Mutating a nanobody against a DUF4920 protein

The starting design is a nanobody modelled with all three binding loops (CDRs) against its target, a DUF4920 domain-containing protein from Taibaiella.

Target: MMKKIILCSLLSASFGVVPAMAQTATAVSQAKVYGTVAPPVKPYSTHRLATIMQGQQSATLQLVGMAKEVCQKEGCWMTVGMDKRDGYDVLVKVKDHAFVLPKDITGRQVVVSGVVTQKTLSVAEQKHYLEDAGASREAIAKITEPKQVYEMEAVGVAVN

Starting design: QVQLVESGGGLVQPGGSLRLSCAASGFTLSFPVMGWFRQDPGKEREFVAALLIIYRLTAYADSVKGRFTISRDNAKNTLYLQMNNPKPEDTAVYYCARRGEFRMSPRPEKYDYWGQGTQVTVSS

Backbone model:
Amino acid sequence: MMKKIILCSLLSASFGVVPAMAQTATAVSQAKVYGTVAPPVKPYSTHRLATIMQGQQSATLQLVGMAKEVCQKEGCWMTVGMDKRDGYDVLVKVKDHAFVLPKDITGRQVVVSGVVTQKTLSVAEQKHYLEDAGASREAIAKITEPKQVYEMEAVGVAVN
Amino acid sequence: QVQLVESGGGLVQPGGSLRLSCAASGFTLSFPVMGWFRQDPGKEREFVAALLIIYRLTAYADSVKGRFTISRDNAKNTLYLQMNNPKPEDTAVYYCARRGEFRMSPRPEKYDYWGQGTQVTVSS
Repeated sequence: MMKKIILCSLLSASFGVVPAMAQTATAVSQAKVYGTVAPPVKPYSTHRLATIMQGQQSATLQLVGMAKEVCQKEGCWMTVGMDKRDGYDVLVKVKDHAFVLPKDITGRQVVVSGVVTQKTLSVAEQKHYLEDAGASREAIAKITEPKQVYEMEAVGVAVN
Repeated sequence: QVQLVESGGGLVQPGGSLRLSCAASGFTLSFPVMGWFRQDPGKEREFVAALLIIYRLTAYADSVKGRFTISRDNAKNTLYLQMNNPKPEDTAVYYCARRGEFRMSPRPEKYDYWGQGTQVTVSS
């Protein structure tokens, strides 16, 4: 997990691919595009992921939401969620360090193209996070079940 | 500019309850890690609680486990510390802080921004 964040800073400059930007409708002319953005499809809000991901480990889709925070070091991740609803934040990472996110997009609407995965955070992983935090042995011992979370690897991001 | 402002401190009796608030501005509480620390005069800041936002994991110092709860309200951009059944040893200045890494830490030097603190006094 932590290993991929460091690598994002090394690869952002080598891609000159901005495919198909001139082919999109008028609404796209107002958006700034990073990476490869699929043709317009109906994007899903983050609160829909539990329903959409029923019965599948991953899905290729577009996710729409508010950019909540962007990595200020290397621009290789952001959190995307609902404007006023908690519990629907999704960690979005740039796939293979293919592009760098602008650091000044907090509060703006984004459309993310890529693969959403249901990640199982294992008991061992959860315990390691709590150990790093200095949690009590009792609290660490209470972690007995894996936790489902959603993460997305982005191949493209449109910022409105 | 980043700002964290704690409030809700004051005098509380043992066995009561108190809720601390930390209003954030210049960033959102979808930040990787948010935490609460406390400090007595002349002592080092002591870890109280942290929240790893995207995995919804919480960690608590042993001294407050089972009594304190960290939470957030994204719509109000506010972090909370609910203090139930406080004890005299919980008397301290309480600070909220943030960390831009996806790992919680009990070490104050790992946090990059701090509020000014709010005093909690638990009567004996």

Numbering is sequential along each chain. CDR1 lies beside target Lys68 and Glu69, while CDR2 and CDR3 meet neighbouring strands and the helix bearing target Tyr129. Nothing here is measured; every structure and outcome is predicted. Each candidate mutates the working design, the best so far, and is compared with it.

1. Q: In CDR1, Phe27 grazes target Glu69. Would you expect phenylalanine 27 to isoleucine to destabilise the complex?

A: No, stability likely stays about the same, and the starting design stands. Ile27 has no steady partner. Binder Thr28 loses its hydrogen bonds, perhaps offset by a new salt bridge from binder Arg72 to target Glu69.

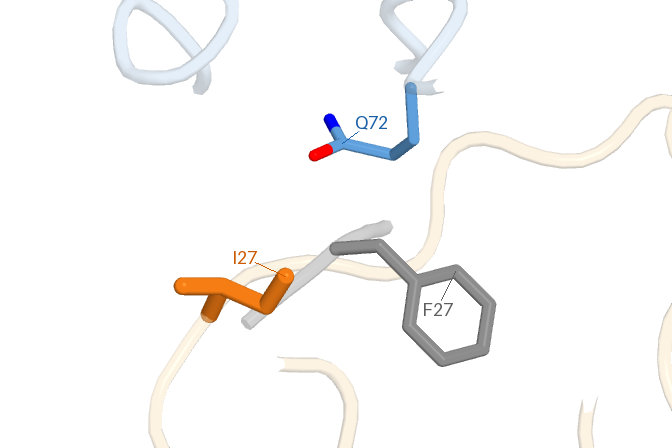
Phenylalanine 27 (gray) to isoleucine (orange), overlaid, with target Gln72 (blue). The close-ups each come from a single predicted structure, whose polar contacts are dashed; the description keeps to bonds found in a majority of the models.

2. Q: In CDR3, Arg103 rests against target Tyr129 and pairs with target Asp132. Can the arginine 103 to methionine candidate out-bind the working design?

A: No, it is predicted to fall far short. No reliable binding arrangement emerges, plausibly because uncharged methionine cannot replace the salt bridge.

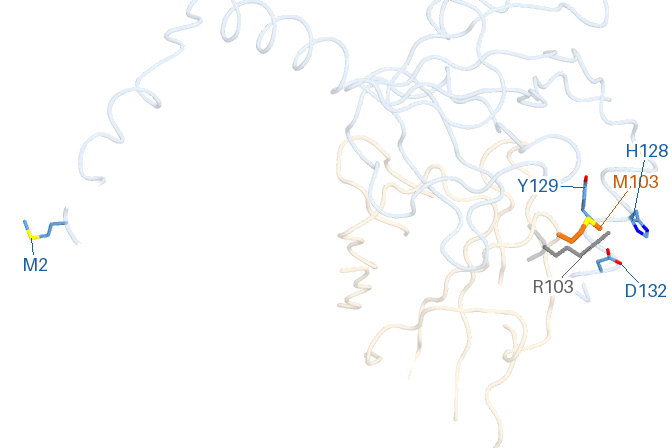
Arginine 103 to methionine, with target His128, Tyr129 and Asp132.

3. Q: In CDR1, Phe31 leans on target Glu69. In which direction does phenylalanine 31 to glycine shift affinity?

A: Upward; predicted affinity rises greatly, and this becomes the working design. The backbones of binder Gly31 and Ser30 now hydrogen-bond to Glu69, although binder Thr28 releases it. Removing the ring probably lets the backbone approach this acidic residue.

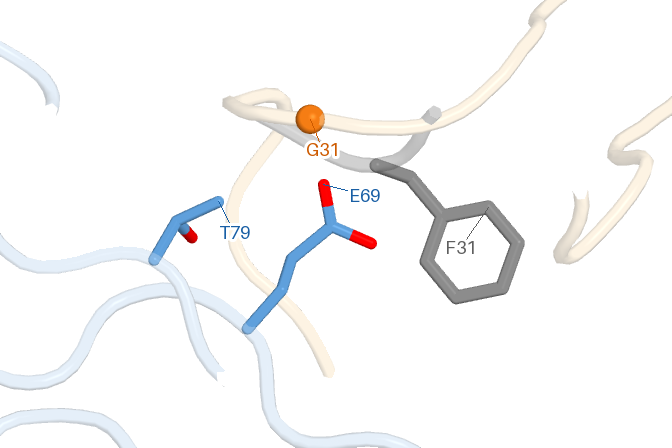
Phenylalanine 31 to glycine, overlaid, with target Glu69 and Thr79.

4. Q: In CDR3, Arg98 forms a salt bridge with target Glu69. Does arginine 98 to phenylalanine improve recognition of the target?

A: No, predicted recognition worsens sharply. Phe98 finds no lasting contact, and CDR1 loses packing against target Lys68 and Glu69. The glutamate seems to need its positive partner.

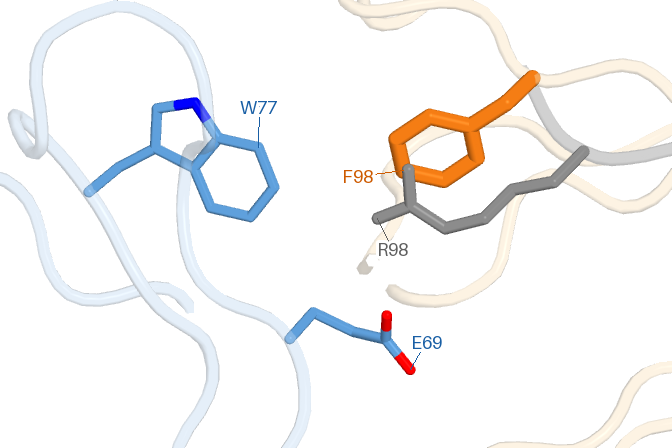
Arginine 98 to phenylalanine, with target Glu69 and Trp77.

5. Q: In CDR1, Leu29 only brushes target Glu69. Would you expect leucine 29 to valine to destabilise the complex?

A: Yes, the complex is likely destabilised. Valine makes equally little contact, but binder Ser30 loses its hydrogen bonds to target Glu69 and Thr79. Leucine may hold the loop in shape.

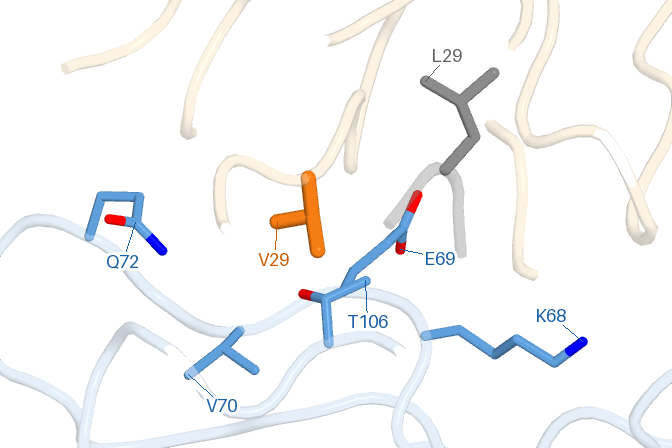
Leucine 29 to valine, overlaid, with target Lys68, Glu69 and Val70.

6. Q: In CDR2, Leu57 nestles against target Gln126, Tyr129 and Leu130. Can the leucine 57 to phenylalanine candidate out-bind the working design?

A: No, its computed binding is far weaker. The ring trades target Leu130 for Leu121 and Lys147, while binder Arg56 loses its backbone hydrogen bond and binder Arg103 its salt bridge. The added bulk probably displaces them.

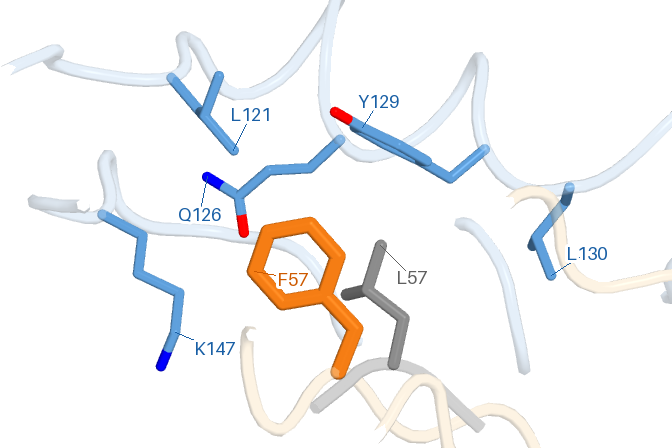
Leucine 57 to phenylalanine, with target Leu121, Gln126, Tyr129, Leu130 and Lys147.

7. Q: In CDR2, Leu52 contacts target Tyr129. Which way does leucine 52 to isoleucine move affinity?

A: Neither way; predicted affinity hardly changes, and leucine stays. Isoleucine keeps the contact, and binder Met104 gains one with target Leu130. Either hydrophobic shape apparently suits the tyrosine ring.

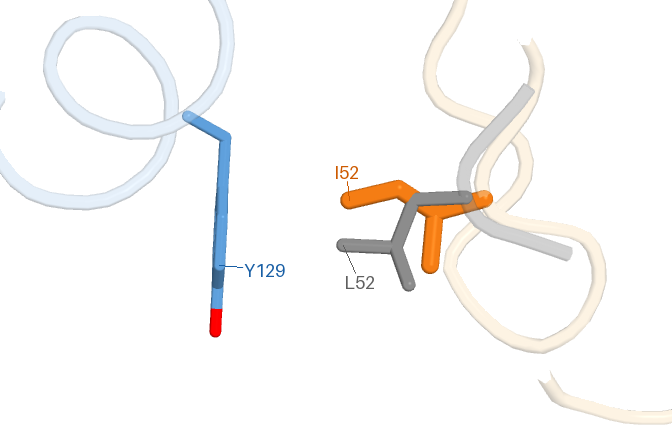
Leucine 52 to isoleucine, with target Tyr129.

8. Q: Binder Leu29 skims target Glu69, and binder Arg103 holds target Tyr129 and Asp132. Does leucine 29 to methionine with arginine 103 to proline improve recognition?

A: No, modelled recognition is much worse. The binder cannot be placed with confidence. Proline removes the charge and constrains the backbone, but either mutation could contribute.

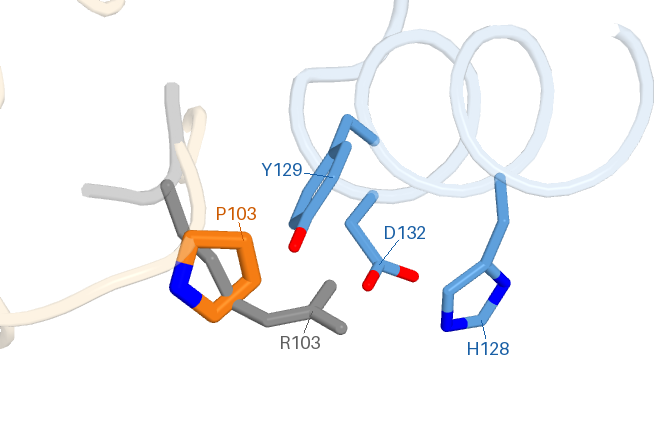
Arginine 103 to proline, with target His128, Tyr129 and Asp132.

9. Q: In CDR3, Met104 lies against target Tyr129 and Ala133. Would you expect methionine 104 to leucine to destabilise the complex?

A: Yes, stability likely drops. Leucine adds contact with target Leu130, but binder Tyr55 and Arg56 lose their backbone hydrogen bonds to target Lys147, and binder Arg103 leaves Tyr129. Branching may disturb the fit along the helix.

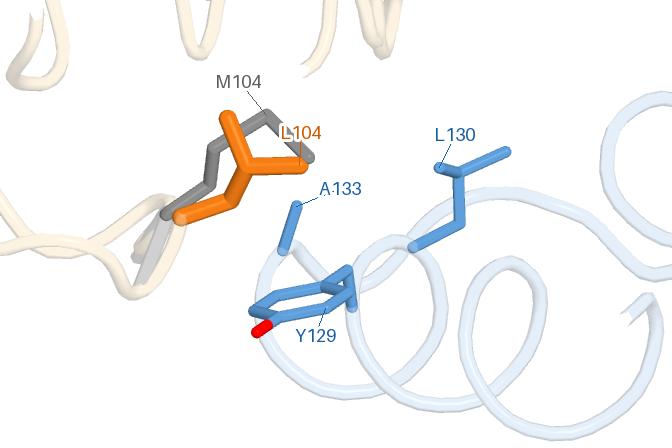
Methionine 104 to leucine, with target Tyr129, Leu130 and Ala133.

10. Q: In CDR2, Ala59 lightly meets target Ala133 and Ala135. Can the alanine 59 to lysine candidate out-bind the working design?

A: No, it is predicted to trail badly. Its placement is uncertain; a long, charged side chain may not fit beside the end of the target helix.

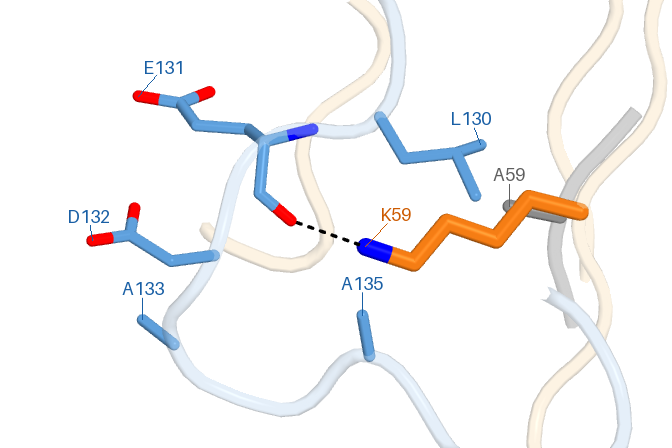
Alanine 59 to lysine, with target Leu130, Glu131, Asp132, Ala133 and Ala135.

11. Q: Binder Phe27 now rests on target Glu69. In CDR2, Tyr55 fits against target Leu121, Tyr129 and Val149 and hydrogen-bonds to target Lys147 and Glu151. In which direction does phenylalanine 27 to histidine with tyrosine 55 to methionine shift affinity?

A: Downward; affinity likely drops steeply. No dependable model of the complex results. Losing tyrosine's ring and hydroxyl is a plausible cause, though neither mutation is tested alone.

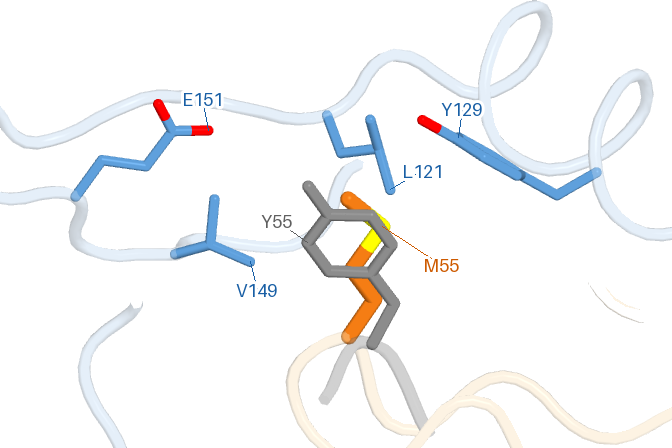
Tyrosine 55 to methionine, with target Leu121, Tyr129, Val149 and Glu151.

12. Q: Binder Arg103 engages target Tyr129 and Asp132. Does arginine 103 to tyrosine improve recognition?

A: No, predicted recognition deteriorates greatly. The binding geometry is unresolved. Like methionine, tyrosine offers surface without positive charge, which again suggests that the salt bridge matters.

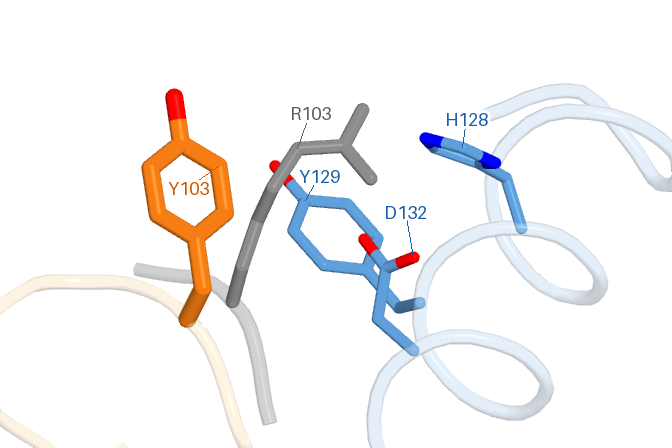
Arginine 103 to tyrosine, with target His128, Tyr129 and Asp132.

13. Q: Binder Ala59 just reaches target Ala133 and Ala135. Would you expect alanine 59 to glycine to destabilise the complex?

A: Yes, it is likely less stable. Those faint contacts persist, but binder Tyr55 and Arg56 lose their backbone hydrogen bonds to target Lys147. Alanine may steady the loop better than glycine while avoiding lysine's bulk.

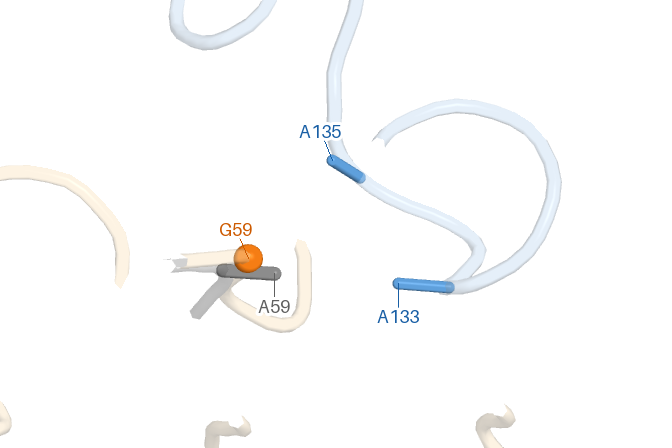
Alanine 59 to glycine, with target Ala133 and Ala135.

14. Q: Binder Leu29 grazes target Glu69, and binder Leu57 sits against target Gln126, Tyr129 and Leu130. Can a candidate combining leucine 29 to tyrosine and leucine 57 to tyrosine out-bind the working design?

A: No, its expected binding falls far short. It finds no convincing position on the target. Crowding at binder position 57 would fit the phenylalanine result, but the two mutations' effects cannot be separated.

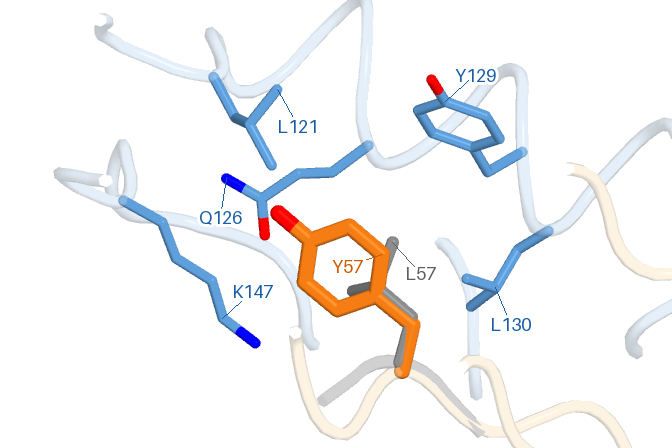
Leucine 57 to tyrosine, laid onto the earlier pose, with target Gln126, Tyr129 and Leu130.

15. Q: Binder Phe27 lies against target Glu69, while binder Thr28 touches target Lys68 and hydrogen-bonds to its backbone. Which way does phenylalanine 27 to isoleucine with threonine 28 to arginine move affinity?

A: Upward; affinity likely rises, and both mutations join Gly31 in the working design. Ile27 makes only glancing contact. Arg28 lies along target Met66, Lys68 and Thr106 and, despite the lysine's like charge, reaches target Asp83 for a salt bridge and a hydrogen bond to its backbone. Binder Arg72 gains a salt bridge with target Asp89. Arg28 may drive the gain, though Ile27 alone ties only in the starting background and is untested alone here.

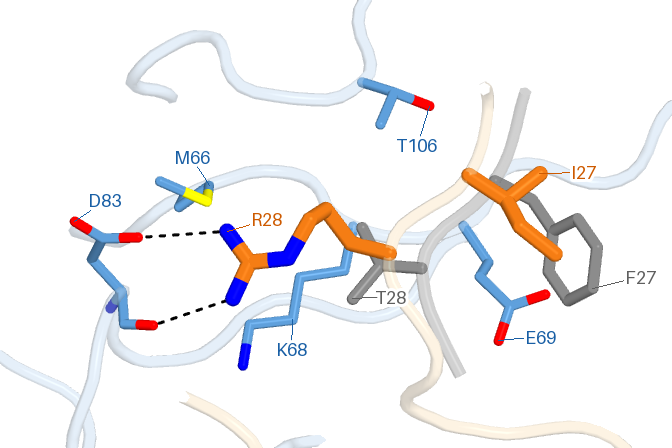
Phenylalanine 27 to isoleucine and threonine 28 to arginine, with target Met66, Lys68, Glu69, Asp83 and Thr106.

16. Q: Binder Leu57 now contacts target Gln126 and Tyr129. Does leucine 57 to glutamine improve recognition?

A: No, computed recognition is far poorer. Glutamine holds no steady contact, and binder Ser30 and Arg72 let go of target Asp89. Taken with the aromatic candidates, this suggests a site suited to a medium-sized hydrophobic side chain.

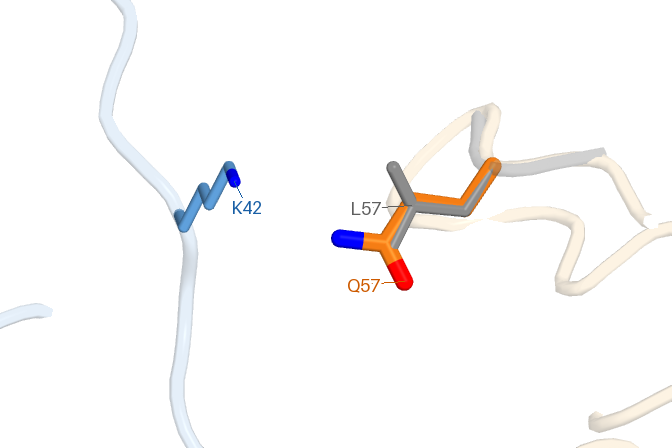
Leucine 57 to glutamine, overlaid, with target Lys42.

17. Q: In CDR1, Ser30 touches target Lys68 and Asp89 and hydrogen-bonds to target Glu69 and Thr79. Would you expect serine 30 to phenylalanine to destabilise the complex?

A: Yes, the predicted destabilisation is large. Phe30 only brushes target Lys68 and Glu69, and binder Arg28 loses its Lys68 contact and its hydrogen bond to target Asp83. The ring lacks serine's hydroxyl and probably pushes the loop away.

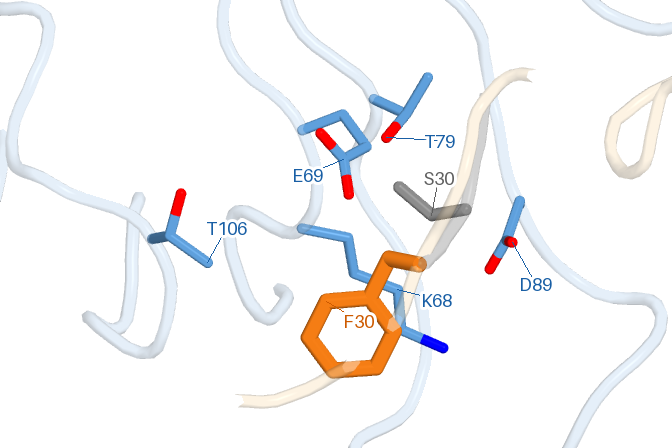
Serine 30 to phenylalanine, with target Lys68, Glu69, Thr79 and Asp89.

The best design overall is candidate 15, which carries Ile27, Arg28 and Gly31. It is predicted to bind far better than the starting design, with a confidently modelled interface.

Final design: QVQLVESGGGLVQPGGSLRLSCAASGIRLSGPVMGWFRQDPGKEREFVAALLIIYRLTAYADSVKGRFTISRDNAKNTLYLQMNNPKPEDTAVYYCARRGEFRMSPRPEKYDYWGQGTQVTVSS

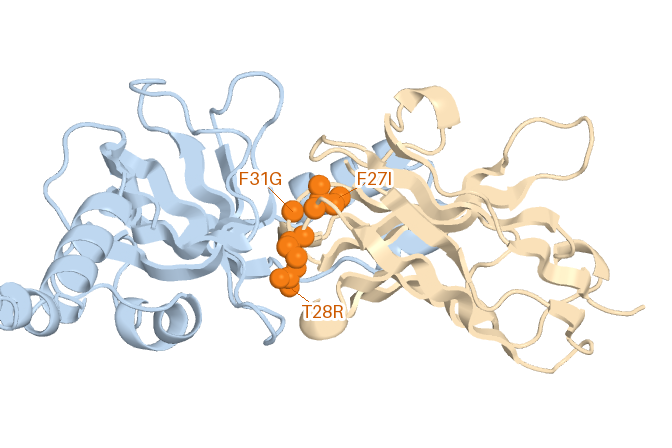
The final complex, with the target pale blue, the binder pale orange and the mutated side chains as orange spheres.

What does this target want from a binder? Around target Glu69, the predictions favor a closely approaching CDR1, with glycine at binder position 31, a small hydrogen-bonding serine at 30 and leucine retained at 29. They also favor arginines facing acidic residues: binder Arg98 with target Glu69, binder Arg103 with target Asp132 and, less certainly, binder Arg28 with target Asp83.

Around target Tyr129, they favor well-fitted hydrophobic side chains on the binder: leucine at 57, methionine at 104, and leucine or isoleucine at 52, with alanine nearby at 59. Binder Tyr55 supplies both packing and hydrogen bonds, though its contribution is not isolated. The predictions argue against rings at binder positions 30, 31 and 57, glutamine at 57, lysine or glycine at 59, and uncharged residues at 98 or 103. They also disfavor extra packing that costs CDR2 its backbone hydrogen bonds to target Lys147.